Biochemist: The target is the magnesium transporter MgtE intracellular domain-containing protein from Oscillibacter, possibly one domain of it: MDDKTRQTINQLNQDPATVQRLLTSQDGRRLVEMMTQANGGAAMQQAAMSAMRGDSARITQMINQLMQSPEGAALVERINQATQK

The starting antibody Fv, numbered sequentially along each chain, is: VH: EVQLQESGPSLVKPSQTLSLTCSVTGDSITVDYWSWIRKFPGNKLEYMGYILRSGKTKYHPSLKSRISITRDTSKNQYYLQLNSVTTEDTATYYCARNGLDYWGQGTSVTVSS VL: DIVLTQSPATLSVTPGDSVSLSCRASQSVYKLLHWYQQKSHESPRLLIKYASKLFSGIPSRFSGSGSGTDFTLSINSVETEDFGMYFCQQSKKGPLTFGGGTKLEIK

Structural biologist: All structures here are computed, and every effect on binding is a prediction from them, not a measurement.

Biochemist: The first design is heavy-chain Tyr50Ser + light-chain Lys31Met. The tyrosine rests on target Pro70, and the lysine grazes target Gln37. What happens?

Structural biologist: The pair is expected to reduce affinity sharply. No reliable pose emerges, but serine would plausibly leave the proline's ring poorly covered.

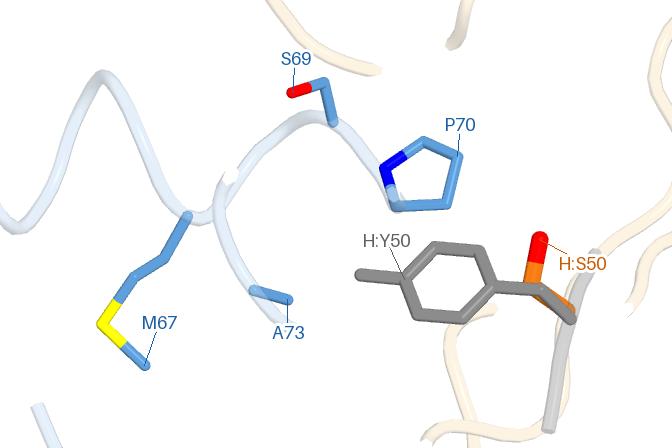
Heavy-chain Tyr50Ser overlaid on the earlier pose near target Pro70 and Ala73, with the old side chain gray, the new orange and target residues blue. Dashes in these pictures mark polar contacts in a single prediction; some don't hold up in repeat predictions, and the text doesn't count them.

Biochemist: What about heavy-chain Lys56Tyr + light-chain Leu96Tyr? Lys56 forms a salt bridge with target Asp2, while Leu96 lies against target Ser69 and Pro70.

Structural biologist: This is expected to reduce affinity, and the pose is uncertain. Losing the charge pair could matter, as could crowding from a ring at light-chain 96.

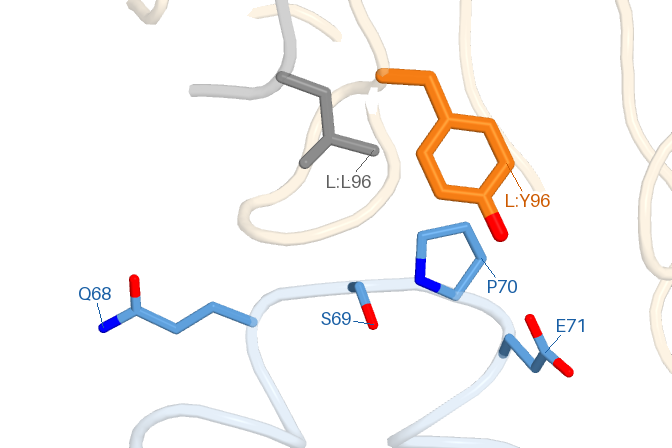
Light-chain Leu96Tyr near target Ser69 and Pro70.

Biochemist: Take heavy-chain Lys58Ile + light-chain Tyr30Asn. The lysine brushes target Met67 and Gln68; the tyrosine covers target Ala38, Asn39 and Gly40.

Structural biologist: Together they are expected to reduce affinity. Without a dependable pose, neither replacement can be singled out.

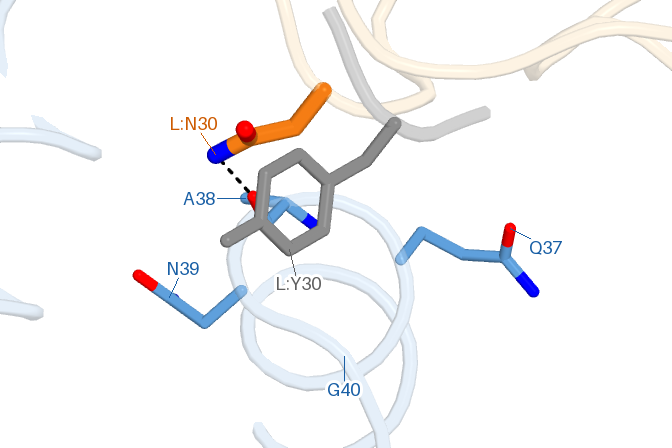
Light-chain Tyr30Asn near target Ala38, Asn39 and Gly40.

Biochemist: In heavy-chain Asn98Gly + light-chain Lys31Arg, the asparagine has no stable target contact and the lysine only skims target Gln37. How does that fare?

Structural biologist: It is expected to enhance affinity and becomes the current lead. Arg31 packs against target Gln37 and makes a backbone-to-backbone hydrogen bond with it, though light-chain Lys92 leaves target Ala38. Arginine may seat its loop better, or Gly98, still without steady contact, may help indirectly.

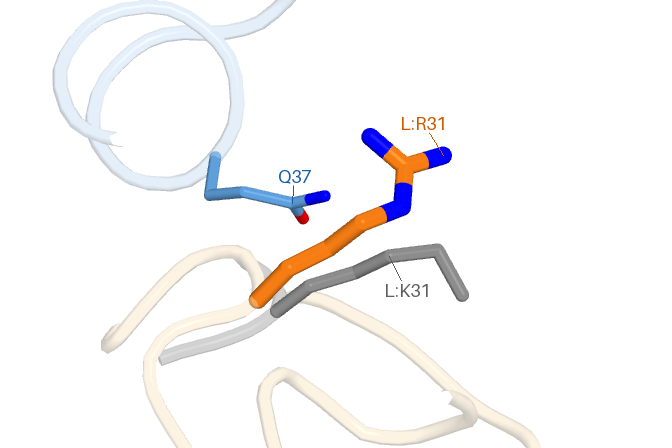
Light-chain Lys31Arg beside target Gln37.

Biochemist: On that background, consider heavy-chain Ser54Gly + light-chain Tyr50Leu. Ser54 hydrogen-bonds to target Glu77 through side chain and backbone. Tyr50 contacts target Gln37 and hydrogen-bonds to target Glu71.

Structural biologist: They are expected to reduce affinity greatly, with no trustworthy pose. Each removes a hydroxyl that served a target carboxylate, a possible cause.

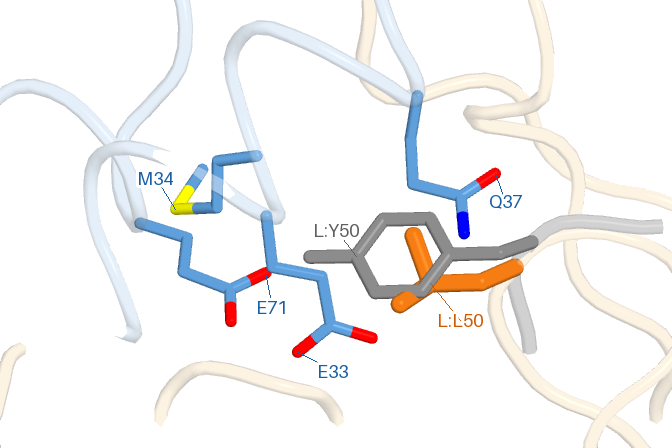
Light-chain Tyr50Leu overlaid on the earlier pose near target Gln37 and Glu71.

Biochemist: And heavy-chain Tyr33Gly + light-chain Tyr30Asn? Tyr33 packs against target Pro70, Glu71 and Ala74 and hydrogen-bonds to the Glu71 backbone. Tyr30 covers target Ala38 through Gly40.

Structural biologist: This design is expected to enhance affinity greatly and is now the current lead. Gly33 hardly touches the target, but Asn30 hydrogen-bonds to target Gln65. Heavy-chain Lys58 gains a hydrogen bond to target Gln68, and the heavy-chain Val31 backbone one to target Arg78, which no longer sits close to the like-charged heavy-chain Arg53. Some light-chain contacts with target Gln37 go. Shedding bulk apparently lets the antibody settle differently, and Tyr30Asn's earlier showing may reflect its partner or background.

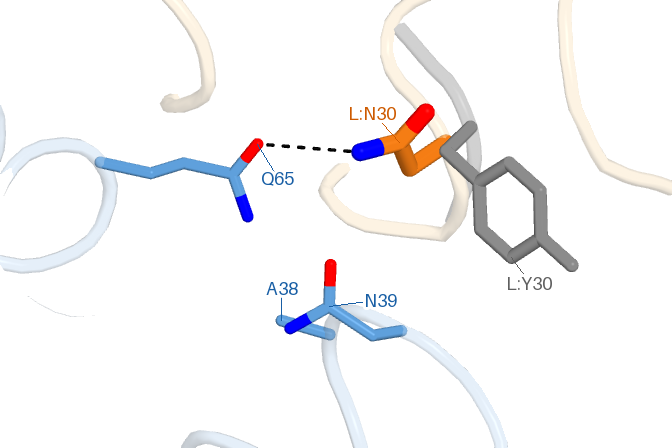
Light-chain Tyr30Asn near target Ala38, Asn39 and Gln65, with the old binder overlaid on the new pose.

Biochemist: Next is heavy-chain Leu52Met + light-chain Gly94Asp. Leu52 sits on target Ala73, Ala74 and Glu77, and the Gly94 backbone hydrogen-bonds to target Gln68.

Structural biologist: The pairing is expected to reduce affinity severely and yields no reliable pose. Flexible methionine may fit the helix less snugly, or position 94 may lack room for an acidic side chain.

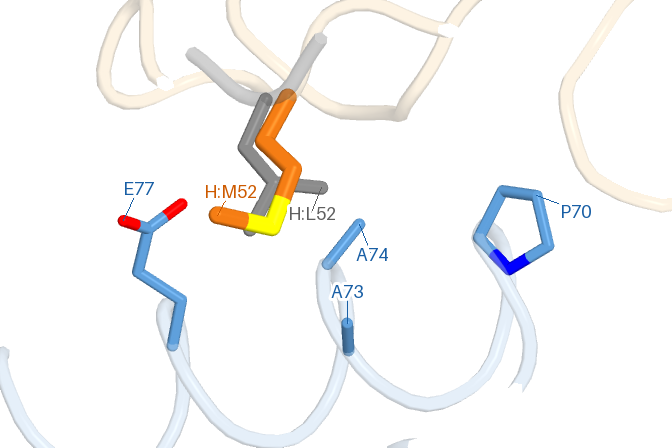
Heavy-chain Leu52Met near target Ala73, Ala74 and Glu77.

Biochemist: Heavy-chain Ser54Ile + light-chain Asn30Arg changes the residues hydrogen-bonded to target Glu77 and Gln65, respectively. What follows?

Structural biologist: That is expected to reduce affinity steeply. Ile54 merely packs against Glu77, and Arg30 bonds to target Asn39 instead of Gln65. Heavy-chain Arg53 gains a bond to target Gln81, but the short polar residues probably fit better.

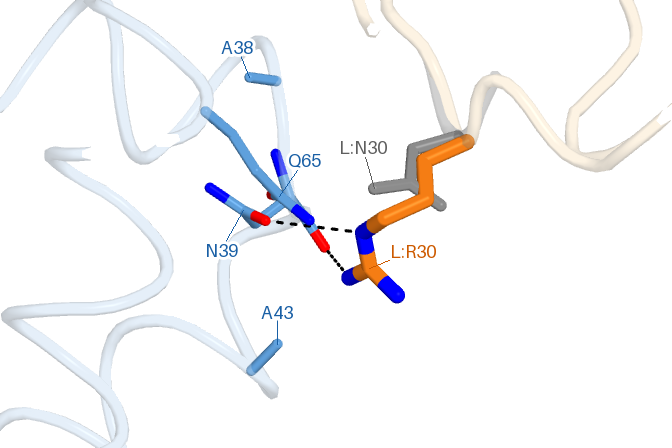
Light-chain Asn30Arg near target Asn39 and Gln65.

Biochemist: How about light-chain Lys49Arg + Tyr50Asn? Lys49 forms a salt bridge with target Glu71, and Tyr50 leans on target Gln37.

Structural biologist: They are expected to reduce affinity by a wide margin. Both contacts survive, yet light-chain Asn30 and Arg31 lose hydrogen bonds to target Gln65, Gln37 and Ala38. Perhaps the aromatic ring helps position that neighboring loop.

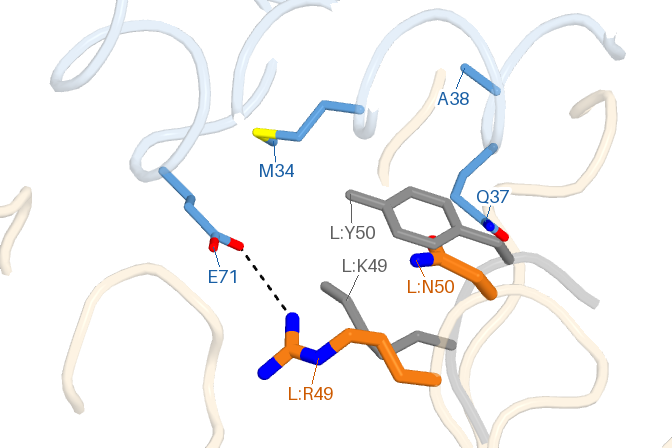
Light-chain Lys49Arg + Tyr50Asn near target Gln37 and Glu71.

Biochemist: Now heavy-chain Tyr50Asn + Leu52Asn. Between them, the old residues cover target Pro70, Ala73, Ala74 and Glu77.

Structural biologist: The change is expected to reduce affinity drastically. Asn50 keeps only Pro70, and Asn52 scarcely reaches Glu77. Heavy-chain Lys56 and Lys58 lose their bonds to target Asp2 and Gln68. Small amides seem poor covers for this largely nonpolar patch.

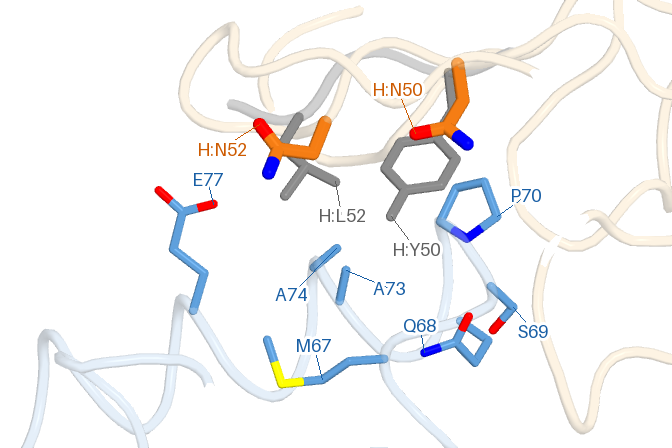
Heavy-chain Tyr50Asn + Leu52Asn near target Pro70, Ala73, Ala74 and Glu77.

Biochemist: With light-chain Leu32Gln + Ser91Thr, the leucine starts against target Ala38 and Gln65, and the serine grazes target Gln65, Gln68 and Ser69. What is predicted?

Structural biologist: These are expected to enhance affinity, making this the current lead. Gln32 keeps Ala38 and hydrogen-bonds to the Gln65 backbone, while Thr91 packs against Ser69. The new amide and the extra methyl may both contribute.

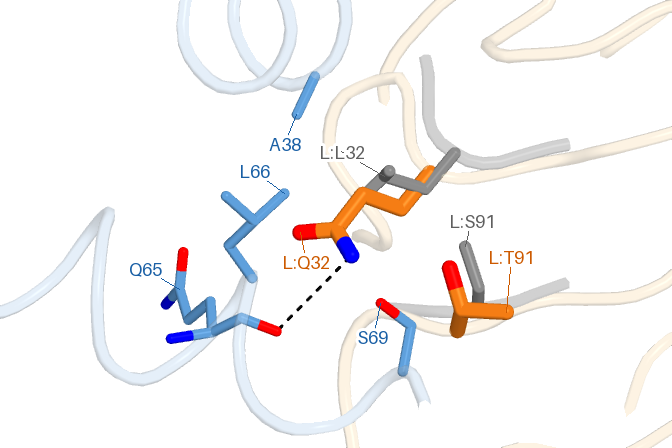
Light-chain Leu32Gln + Ser91Thr near target Ala38, Gln65 and Ser69.

Biochemist: What of heavy-chain Tyr50Phe + light-chain Leu96Arg? Tyr50 contacts target Pro70 and Ala73; Leu96 now contacts target Gln68.

Structural biologist: The combination is expected to reduce affinity strongly. Both new residues lie against target Ser69 and Pro70, while light-chain Asn30 and Gln32 lose their bonds to target Gln65. The long, charged arginine may disturb the fit, though the missing hydroxyl could matter too.

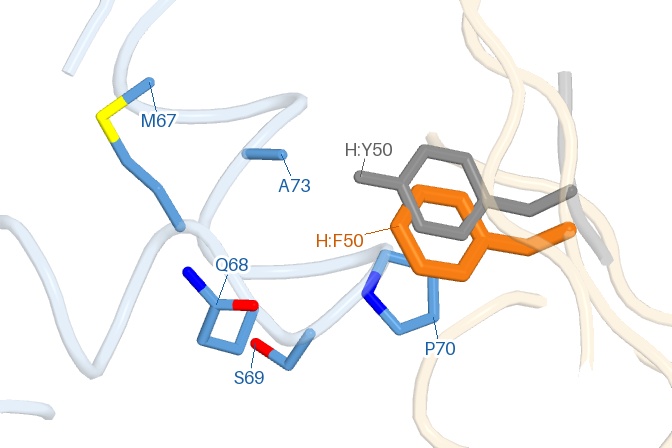
Heavy-chain Tyr50Phe near target Ser69, Pro70 and Ala73.

Biochemist: Consider heavy-chain Val31Ser + light-chain Arg31Lys. The valine's backbone bonds to target Arg78. The arginine hydrogen-bonds to the backbone of target Gln37 and Ala38 and packs on target Ala38 and Asn39.

Structural biologist: Affinity is expected to stay about the same, so the current lead stands. Ser31 keeps the Arg78 bond, and Lys31 keeps the Ala38 bond but not the Gln37 one. Bonds made by the antibody's backbone can presumably tolerate different side chains.

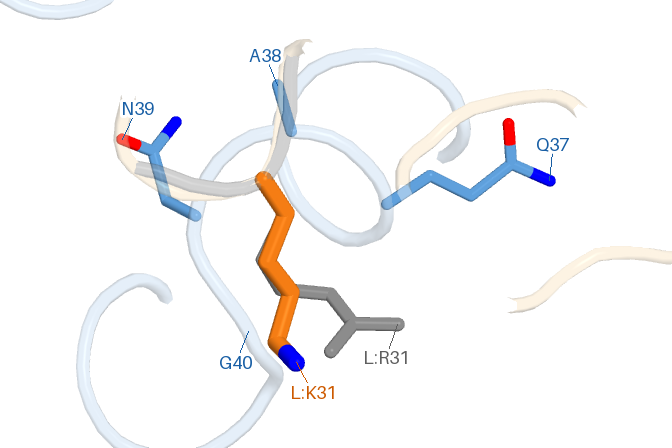
Light-chain Arg31Lys near target Gln37, Ala38, Asn39 and Gly40.

Biochemist: And heavy-chain Arg53Asn + light-chain Arg31Asn? Arg53 just brushes target Glu77, while Arg31 holds target Gln37 through Asn39.

Structural biologist: This is expected to reduce affinity. Asn53 touches target Ala74, and Asn31 keeps both hydrogen bonds but loses Asn39. Light-chain Gln32 also loses its bond to target Gln65. Removing two positive charges near acidic helices may contribute.

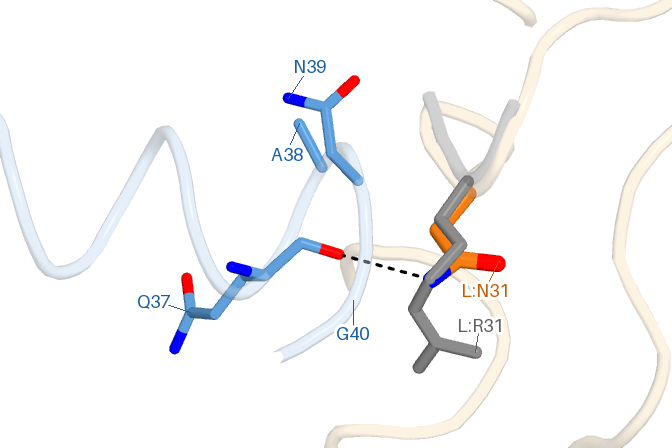
Light-chain Arg31Asn near target Gln37, Ala38 and Asn39.

Biochemist: Then there is heavy-chain Gly98Arg + light-chain Gly94Glu. Gly98 skims target Pro70 and Glu71, and the Gly94 backbone bonds to target Gln68.

Structural biologist: They are expected to reduce affinity sharply, leaving no credible pose. Either site may be too tight for a long, charged side chain.

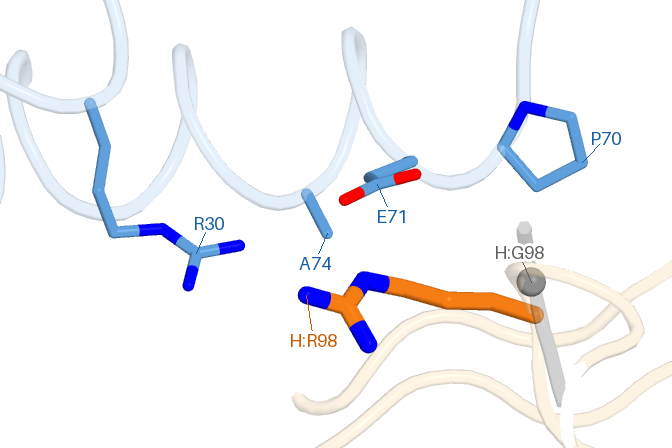
Heavy-chain Gly98Arg near target Pro70 and Glu71.

Biochemist: What about heavy-chain Gly33Tyr + light-chain Arg31Lys? Gly33 lightly touches target Pro70 and Ala74; Arg31 holds target Gln37 through Asn39.

Structural biologist: The design is expected to reduce affinity greatly. Tyr33 regains its old contacts, but the hydrogen bonds to target Arg78, Gln68 and Gln65 that arrived with Gly33 vanish, and Lys31 has no steady contact. Since Arg31Lys was tolerated in another pairing, the ring is the likelier cause, apparently forcing a less favorable seating.

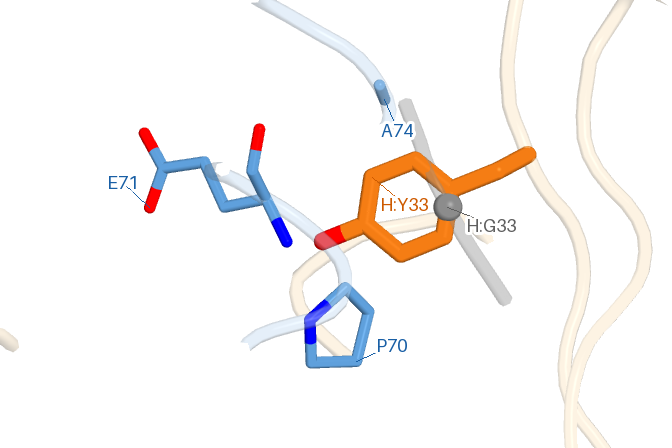
Heavy-chain Gly33Tyr near target Pro70, Glu71 and Ala74.

Biochemist: How does heavy-chain Gly99Ala + light-chain Tyr50Glu do? Gly99 grazes target Glu71, and Tyr50 rests on target Gln37 and Ala38.

Structural biologist: It is expected to reduce affinity severely. Ala99 packs against Glu71. Glu50 forms a salt bridge with target Arg30 but sits near the like-charged target Glu33, and hydrogen bonds to target Gln37, Gln65 and Gln68 disappear. The new charge pair seemingly cannot offset the repulsion and lost packing.

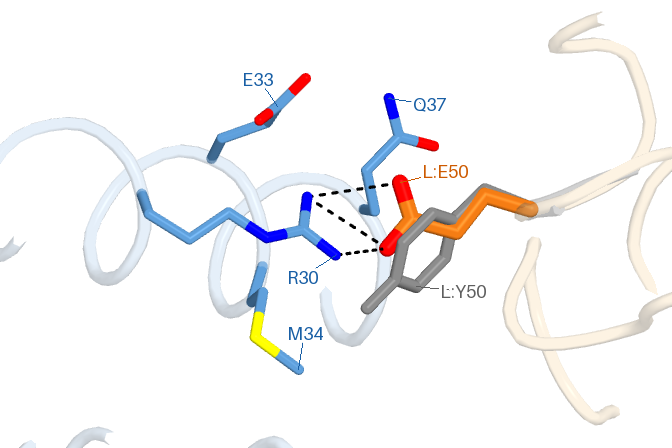
Light-chain Tyr50Glu near target Arg30, Glu33 and Gln37, with the old binder overlaid on the new pose.

Biochemist: Which design comes out best overall?

Structural biologist: The one carrying heavy-chain Tyr33Gly + Asn98Gly and light-chain Tyr30Asn + Lys31Arg + Leu32Gln + Ser91Thr. Its modeled interface is confident, and it is expected to enhance affinity greatly over the start: VH: EVQLQESGPSLVKPSQTLSLTCSVTGDSITVDGWSWIRKFPGNKLEYMGYILRSGKTKYHPSLKSRISITRDTSKNQYYLQLNSVTTEDTATYYCARGGLDYWGQGTSVTVSS VL: DIVLTQSPATLSVTPGDSVSLSCRASQSVNRQLHWYQQKSHESPRLLIKYASKLFSGIPSRFSGSGSGTDFTLSINSVETEDFGMYFCQQTKKGPLTFGGGTKLEIK

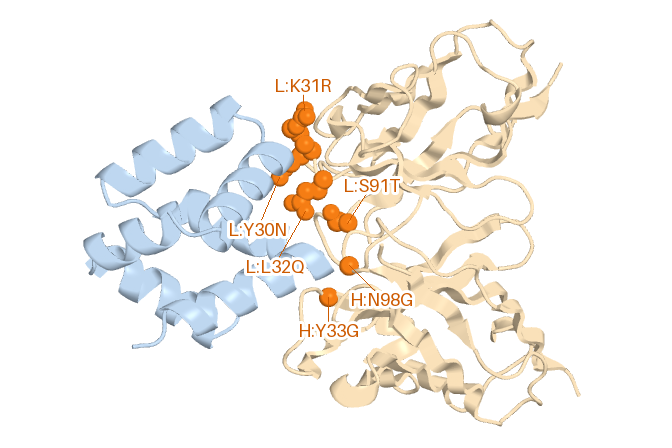
The whole final complex, with the target pale blue, the binder pale orange and side chains that differ from the start as orange spheres.

Biochemist: So what does this target want from a binder?

Structural biologist: The predictions favor heavy-chain Tyr50 and Leu52 covering target Pro70, Ala73 and Ala74, and light-chain Tyr50 against target Gln37 and Ala38. Around these, they favor hydrogen bonds: heavy-chain Ser54 and Lys58 to target Glu77 and Gln68, light-chain Asn30 and Gln32 to target Gln65, and light-chain Arg31, or lysine, along the target Ala38 backbone. Light-chain Thr91 supplies compact packing on target Ser69. Lysines at heavy-chain 56 and light-chain 49 and 53 pair with target Asp2, Glu71 and Glu33.

Glycine is favored at heavy-chain 33 and 98 and light-chain 94. The predictions argue against bulk or charge there, larger residues at light-chain 96, stripping the ring from either Tyr50, and placing an acid near target Glu33. Because the replacements came in pairs, most single-position preferences remain inferences.